Mutating a minibinder against a Mur ligase C-terminal domain

The target is a Mur ligase C-terminal domain-containing protein from Bacteroidota.

Target sequence: MTHNADSTVYTDFAHAPSKVMATLAAIKEQNSGKHIIACLELHTYSSLSPNFLPQYKNTLNLADKAIVFYSKHASEIKRLETLKDHEIKSAFNRADLVVAKTKEDLETFFGFRLNNTIVVFMSSGNFDNLDIKKLSATIIN

Starting binder: SLQRELERAVREFERYRRRNRDEYANNIEASFGLFALKRAERGEATEDSERVAERAERRSGGDPRLRRIRELVRARREEQLRAAA

The two are predicted to dock like this:
């Protein structure tokens, strides 16, 4: 029996907590029955701040898998104290949240073709110059 | 050595990925497993790396390749803990 392997990659400029939640809700509504992988970059001064980070609580809950990209390069440039993985996972209230730290980490996650899957990249940045078009081709083809 | 085993495991799993691009059943869990394995290979395994690998193996229904990954991640983690003592 042939499966209809219809996977889609979304990119969205959403990065603030309420925008992240709204984007996932819209995508889930448009893609009923598909597996959703959310990948959010923590890039702004606000999202990298321990005092602001808890505002992300439960914002990724509509995704079946959640990845947060937290580059030490970005935090070093902004001269911010480095967040620990457990602090990020606690702020999102999601124990199975995975913290990626380099674009190689993301290339590893998306190095396979996926079936019946939506991948949503959400960022105000570019995931340290990640080639999302190349990853999209791998995911879909 | 464990380092050599890890390096070989990364190469073997990446080769497996290329050969099995159309194998949909375990591809998501394979991505999580490989992520944990690469962290272990770089000497950056944490307790979370073990949890990621364990979760991937379980969710795959006990895939032997993901079980091997979990074993290697745990072995590296144990080595790191002994070195820190």
């Amino acid at each position: 029996m042939t499966h209809n392997a219809d996977s889609t990659v979304y990119t969205d400029f959403a990065h603030a907590p309420s925008k992240v939640m709204a984007t996932l809700a819209a995508i889930k509504e448009q893609n009923s029955g598909k597996h959703i992988i959310a990948c959010l970059e923590l890039h702004t001064y606000s999202s990298l701040s321990p005092n602001f980070l808890p505002q992300y609580k439960n914002t990724l809950n509509l995704a079946d898998k959640a990845i947060v990209f937290y580059s030490k390069h970005a935090s070093e440039i902004k001269r911010l104290e480095t967040l620990k993985d457990h602090e990020i996972k606690s702020a999102f209230n999601r124990a199975d949240l995975v913290v990626a730290k380099t674009k190689e980490d993301l290339e590893t996650f998306f190095g396979f073709r996926l079936n019946n899957t939506i991948v949503v990249f959400m960022s105000s940045g570019n995931f340290d110059n990640l080639d999302i078009k190349k990853l999209s081709a791998t995911i879909i083809n | 050595s464990l380092q050599r085993e890890l390096e070989r495991a990364v190469r073997e799993f990446e080769r497996y990925r290329r050969r099995n691009r159309d194998e949909y059943a375990n591809n998501i869990e394979a991505s999580f497993g490989l992520f944990a394995l690469k962290r272990a290979e770089r000497g950056e395994a944490t307790e979370d790396s073990e949890r990621v690998a364990e979760r991937a193996e379980r969710r795959s229904g006990g895939d032997p390749r993901l079980r091997r990954i979990r074993e290697l991640v745990r072995a590296r983690r144990e080595e790191q803990l002994r070195a820190a003592a």

All structures and binding outcomes here are computational predictions, and none has been measured.

Is the F32A, K38M variant predicted to bind more strongly than the starting design? No, far more weakly. Phe32, on the binder's second helix, lies against the target's Lys65, Val98 and Phe109, while binder Lys38 hydrogen-bonds to target Thr108. Alanine removes the ring and methionine the charged amine. Either loss could matter, and no reliable bound structure emerges.

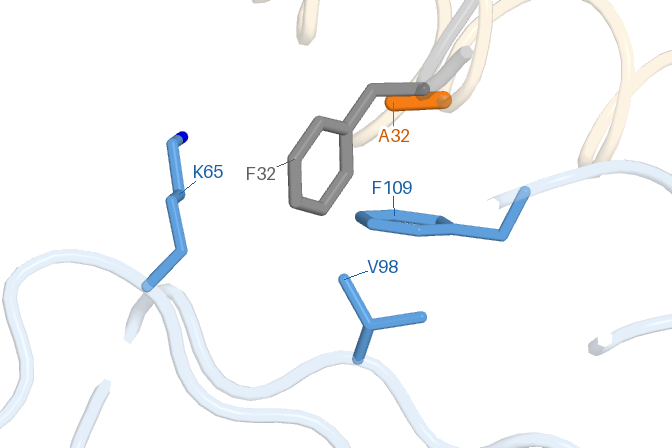
F32A beside target Lys65, Val98 and Phe109, with the old side chain gray, the new one orange and target residues blue. Here and below, any dashes link polar atoms that lie close in one sampled model; the text follows the consensus of the predictions, so the two can differ.

Do F32V and R42Y affect predicted binding? They seem to: it weakens greatly, with no dependable docking. Valine is hydrophobic but probably too short to replace the binder's Phe32, and tyrosine cannot keep Arg42's salt bridge to target Asp105. Their effects cannot be separated.

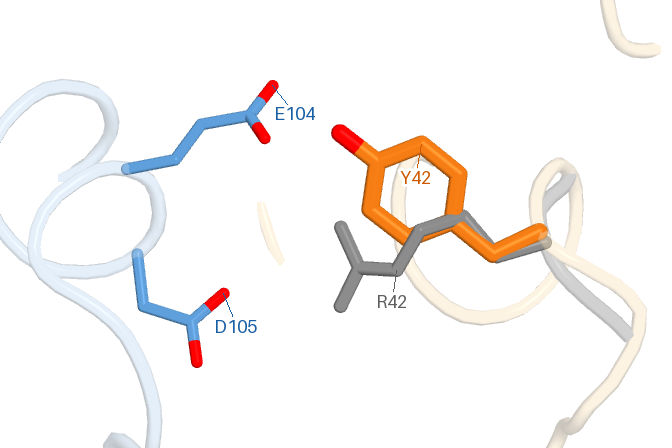
R42Y near target Glu104 and Asp105, with the variant laid onto the earlier pose.

Would R17L help or hurt the modelled interaction? Help. Arg17, on the binder's first helix, hydrogen-bonds to the backbone of target Thr108 and touches Gly111 and Phe112. Leucine keeps only the Phe112 contact, plausibly a good nonpolar match. Binder Leu34 now reaches that ring as Asn27 and Ala30 leave it, and binder Phe32 gains target Ile67. This variant becomes the current lead.

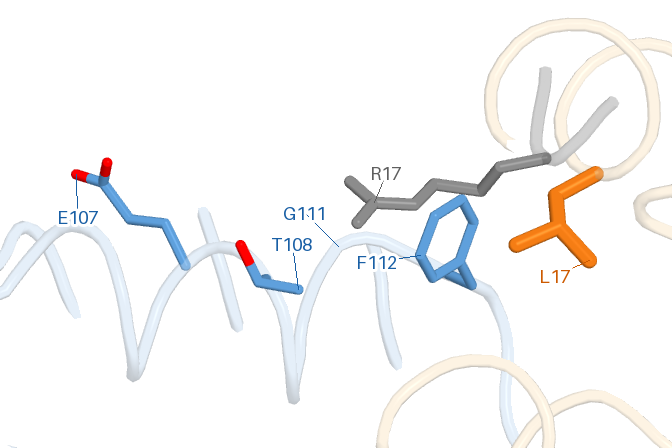
R17L with target Glu107, Thr108, Gly111 and Phe112.

How do F35R and D48W change predicted affinity? They probably lower it sharply, and the binder finds no clear placement. Arginine puts a charge where binder Phe35 covers the target's nonpolar Val98 and Phe109, beside Asp105. Tryptophan removes the salt bridge from Asp48, on the binder's third helix, to target Lys89. Either could be responsible.

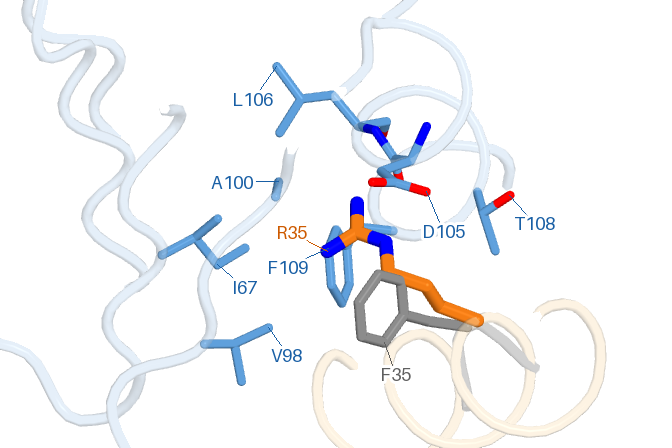
F35R, laid onto the earlier pose, among target Ile67, Val98, Asp105, Thr108 and Phe109.

Is the L17F, L34A, V52K variant a weaker or stronger partner? Much weaker, the prediction suggests. Binder Leu17 and Leu34 both rest on target Phe112, and one grows while the other shrinks. Binder Val52, which grazes target Val98, becomes charged. Disrupted nonpolar packing is plausible, but there is no trustworthy complex to inspect.

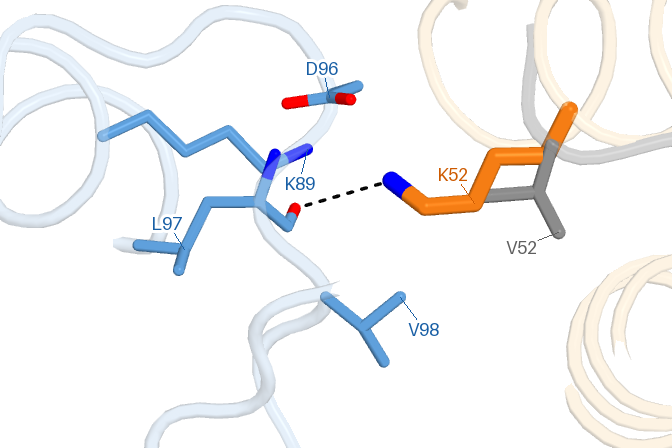
V52K near target Lys89, Asp96, Leu97 and Val98.

Is the F35W, R51E variant predicted to bind more strongly than the current lead? Yes. Trp35 retains the phenylalanine's contacts with target Val98, Asp105 and Phe109, and its ring NH adds a hydrogen bond to Asp105. Glu51 makes no lasting contact but removes a positive charge near target Lys89. Both may contribute, as may a new hydrogen bond from binder Arg59 to target His35. Both mutations enter the current lead.

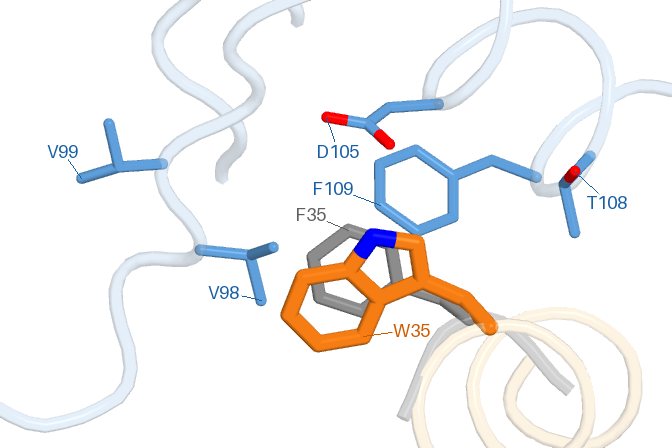
F35W with target Val98, Val99, Asp105, Thr108 and Phe109.

Does I28E affect predicted binding? It seems to: binding weakens greatly. Binder Ile28 sits against target His35, Ile37 and Leu114. Glutamate gains a hydrogen bond to His35 and a salt bridge to target Lys65, but loses Leu114, and the binder's loop residue Ala25 lets go of target Arg113, Leu114 and Asn115. The new polar contacts apparently do not make up for that lost grip.

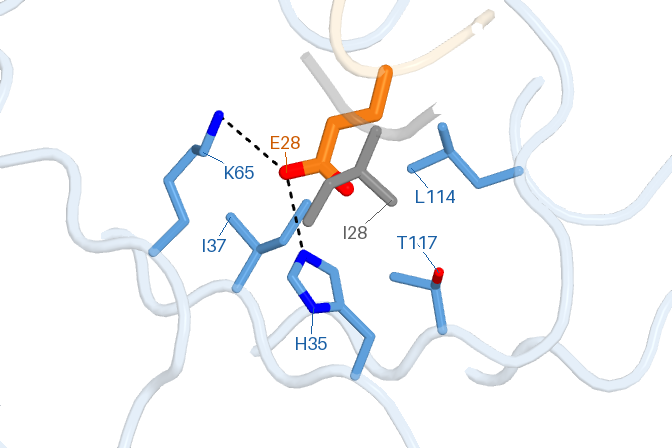
I28E with target His35, Ile37, Lys65, Leu114 and Thr117.

Would R18L and E29R help or hurt the modelled interaction? Hurt, badly enough that the binding arrangement becomes uncertain. Binder Arg18 lies against target Phe112, and binder Glu29 pairs with target Lys65. Reversing the latter charge could turn attraction into repulsion, though the shorter side chain at 18 may also cost something.

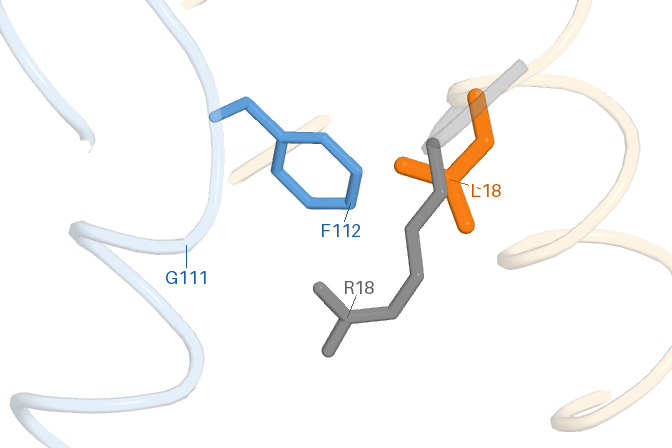
R18L beside target Gly111 and Phe112.

How do L17R, I28P and E29D change predicted affinity? They probably leave it about unchanged. Arg17 touches target Phe112 and hydrogen-bonds to the Gly111 backbone, Asp29 preserves the salt bridge to target Lys65, and Pro28 keeps only target His35. Binder Phe13 and Tyr24 newly reach Phe112, perhaps offsetting the lost packing. The current lead stays.

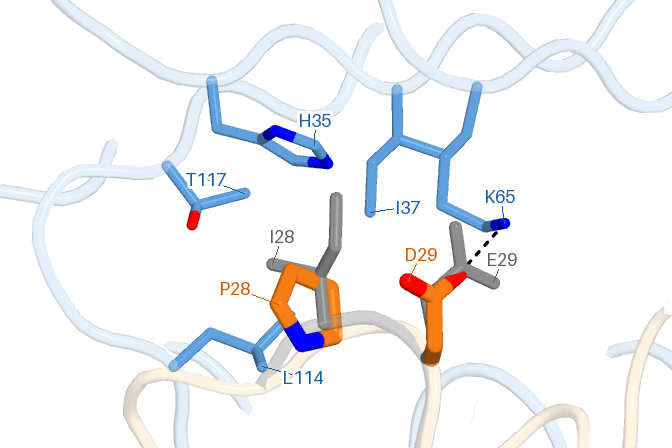
I28P and E29D with target His35, Ile37, Lys65, Leu114 and Thr117.

Is the D48Y variant a weaker or stronger partner? Far weaker, by prediction, with no credible docked structure. This lone mutation removes the salt bridge to target Lys89 and introduces a bulky ring. Lost charge, crowding or both could explain it, and the same might apply to the earlier D48W.

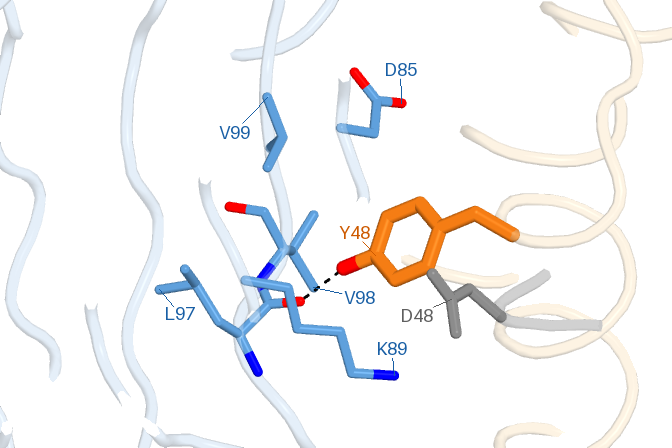
D48Y among target Asp85, Lys89, Leu97, Val98 and Val99.

Is the L17K, D22S, L34F variant predicted to bind more strongly than the current lead? No, much more weakly. Lys17 still touches target Phe112, but Ser22 loses the salt bridge to target Arg113, and Phe34 keeps target Thr108 while losing Phe112. The binder shifts and its Ala25 releases the target loop. No single mutation can be blamed.

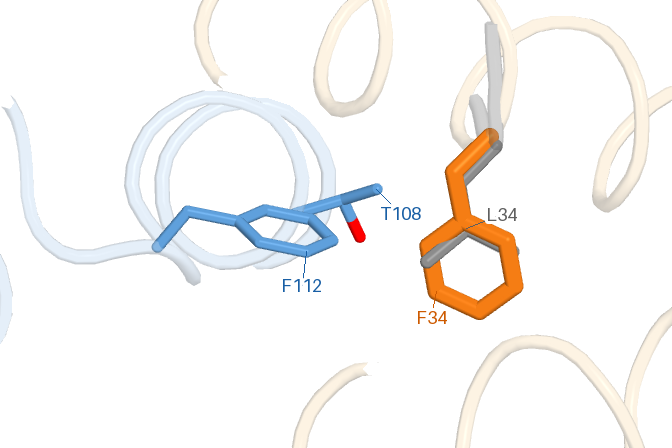
L34F with target Thr108 and Phe112.

Does D22G affect predicted binding? It doesn't appear to, so the current lead is kept. Glycine in this binder loop only brushes target Arg113, where aspartate formed a salt bridge. Binder Arg21 gains a hydrogen bond to the backbone of target Thr138. The bridge looks dispensable, so its loss alone is unlikely to explain the previous result.

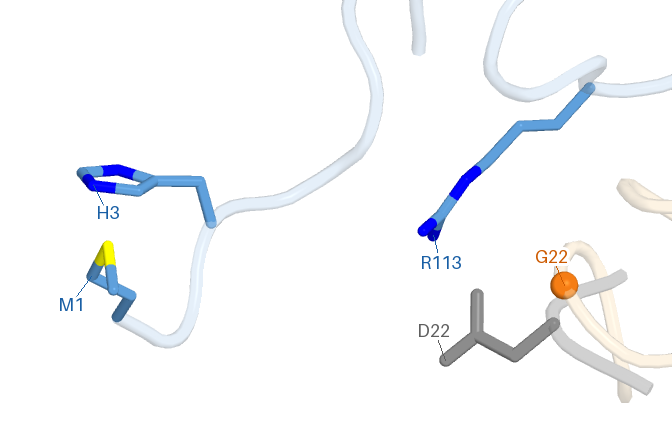
D22G near target Met1, His3 and Arg113.

Would A25Y and R59I help or hurt the modelled interaction? Hurt, considerably. Binder Ala25 nestles against target Arg113, Leu114 and Asn115, with a backbone-to-backbone hydrogen bond to Asn115. Tyr25 holds none of these, perhaps being too large, and binder Asn26 also loses its bond to Asn115. Ile59 gives up arginine's hydrogen bond to target His35, which may add to the damage.

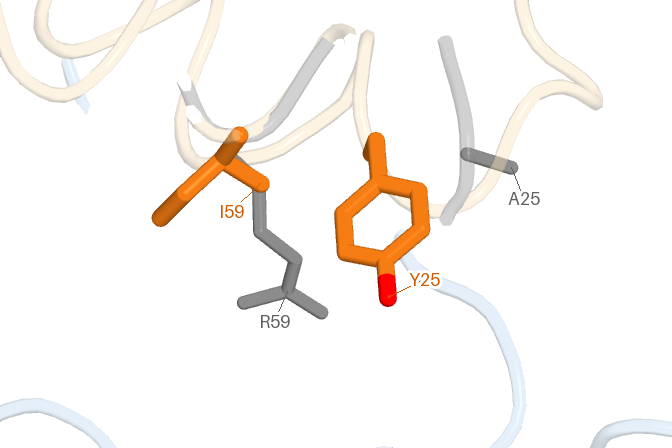
A25Y and R59I, with the old binder laid onto the new pose and no target residue close enough to draw.

How does R18M change predicted affinity? It probably lowers it. Methionine lies against target Phe112 just as arginine does, while binder Arg21 loses a hydrogen bond to the backbone of target Asn141. The contacts offer little explanation, although arginine's charge may suit the aromatic ring.

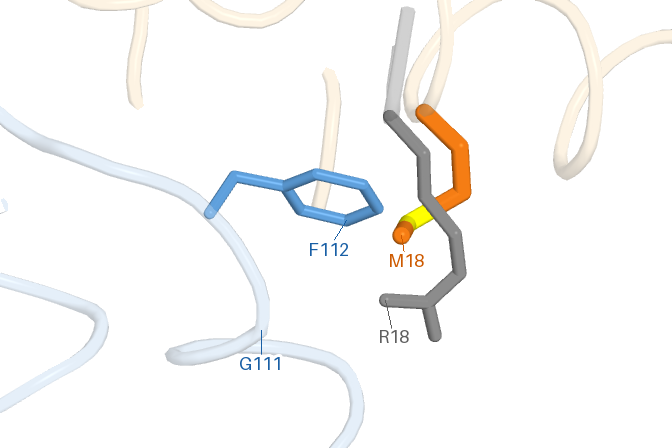
R18M beside target Gly111 and Phe112.

Is the A25G variant a weaker or stronger partner? Weaker, the prediction indicates. Glycine keeps the backbone hydrogen bond to target Asn115 but loses the packing against Arg113, Leu114 and Asn115, and binder Asn26 loses its hydrogen bond too. Alanine's methyl group seems to fill a small space, and may also steady the binder's loop.

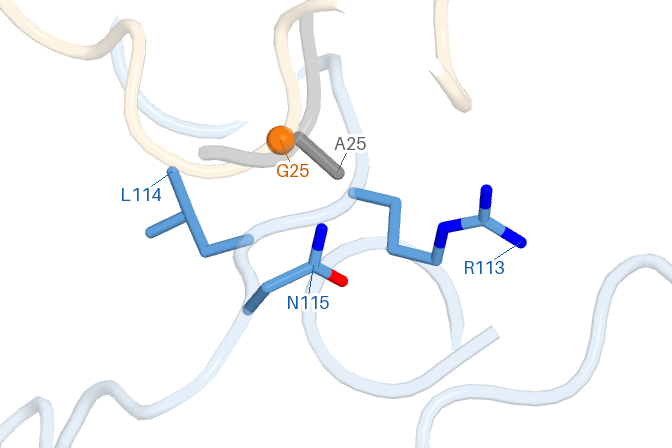
A25G with target Arg113, Leu114 and Asn115.

Is the I28L, L34Q variant predicted to bind more strongly than the current lead? No, far more weakly, and its position on the target is unresolved. Leucine reshapes the side chain facing target His35, Ile37 and Leu114. Glutamine puts a polar amide where Leu34 meets target Thr108 and Phe112. The latter is the larger chemical change, but neither is tested alone.

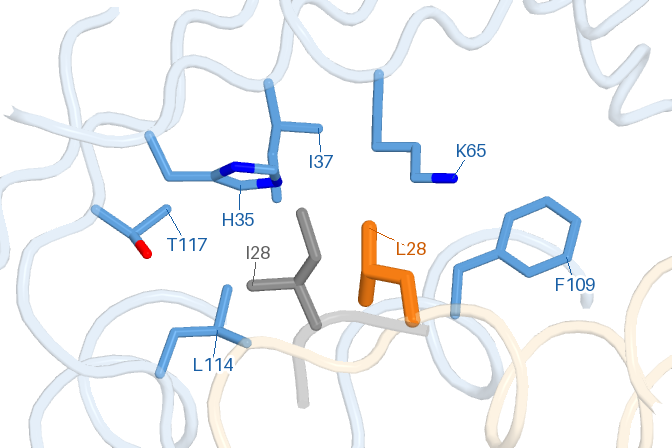
I28L with target His35, Ile37, Lys65, Phe109, Leu114 and Thr117.

Do R21P, I28E and R39Q affect predicted binding? They seem to: it improves. Pro21 rests against target Arg113, replacing a like charge that sat near it. Glu28 hydrogen-bonds to target His35 and touches Ile37, Lys65 and Leu114. Gln39 just reaches target Asp105, where arginine had no stable contact.

Unlike with I28E alone, the Leu114 contact and binder Ala25's grip both survive. Proline may shape the loop so that glutamate fits, though R39Q could also contribute. All three mutations pass into the current lead.

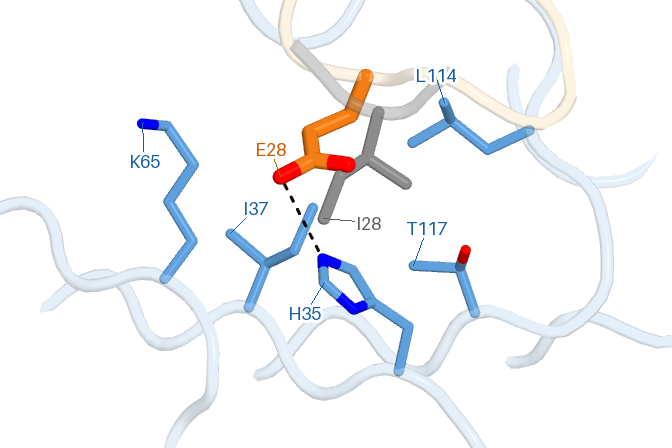
I28E with target His35, Ile37, Lys65, Leu114 and Thr117.

Would D22Y, F32Q and R55Y help or hurt the modelled interaction? Hurt, severely. Tyr22 swaps the salt bridge to target Arg113 for packing, and Tyr55 removes a positive charge near target Lys65. Gln32 keeps only Phe109 of the ring's target partners, losing Lys65, Ile67 and Val98. That loss is a likely cause, though binder Ala25 also slips from its usual hold.

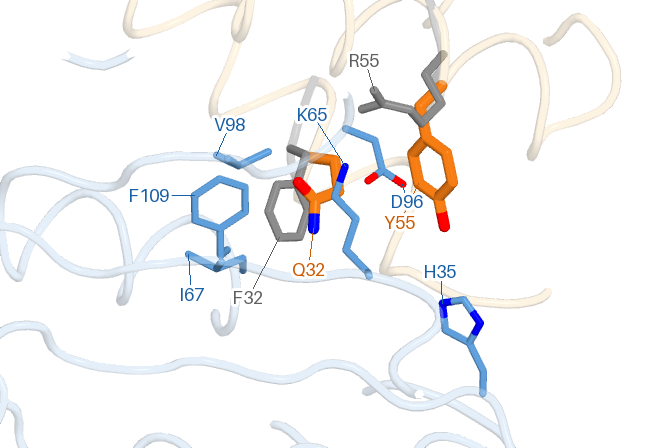
F32Q and R55Y with target His35, Lys65, Ile67, Asp96, Val98 and Phe109.

How do A25G, E28A and L34P change predicted affinity? They probably lower it steeply, leaving no convincing complex. Glycine removes a methyl group already seen to matter, alanine cannot hydrogen-bond to target His35, and proline may distort the binder's second helix where Leu34 meets target Thr108 and Phe112. The current lead stands.

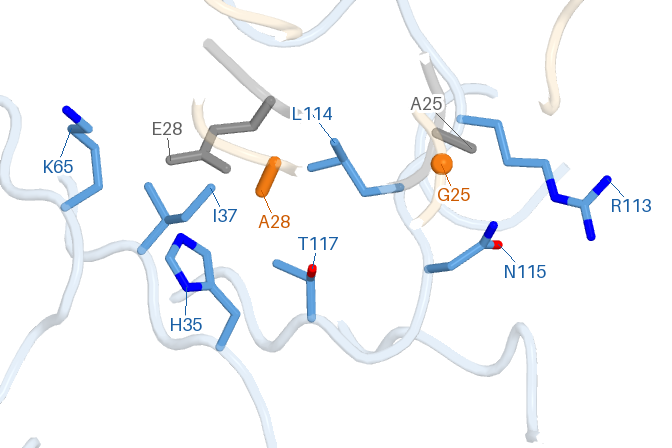
E28A and A25G with target His35, Ile37, Lys65, Arg113, Leu114 and Asn115.

The best design overall carries R17L, R21P, I28E, F35W, R39Q and R51E, and is predicted to bind far better than the start.

Final binder: SLQRELERAVREFERYLRRNPDEYANNEEASFGLWALKQAERGEATEDSEEVAERAERRSGGDPRLRRIRELVRARREEQLRAAA

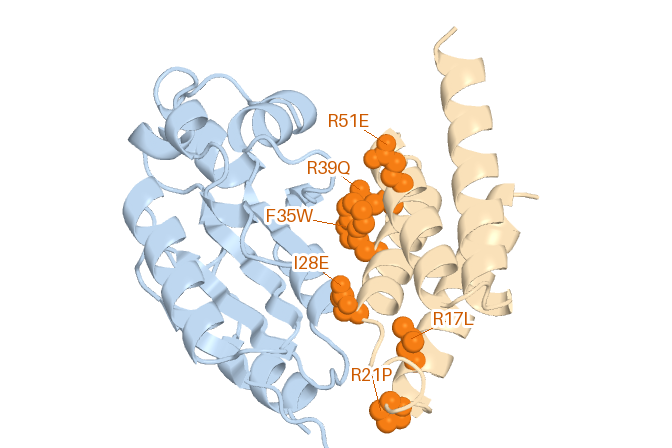
The final complex, with the target pale blue, the binder pale orange and side chains that differ from the start as orange spheres.

The predictions favor a binder with aromatic side chains at 32 and 35: phenylalanine over target Ile67, Val98 and Phe109, and tryptophan bonding to target Asp105. Around target Phe112 they favor binder Leu17, Arg18 and Leu34. The evidence for 32, 34 and 35 comes only from combined mutations.

They also favor alanine at binder position 25 against the target's Arg113 to Asn115 loop, aspartate at 48 opposite target Lys89, and an acidic residue at 29 opposite target Lys65. Glutamate at 28 is favored only in the company of Pro21 and Gln39, while the salt bridge from position 22 appears optional.

The changes to avoid, by these predictions, are smaller or polar residues at 32 and 34, bulky rings at 48, positive charge at 29 or 35, and anything that pulls the binder's Ala25 away from the target loop.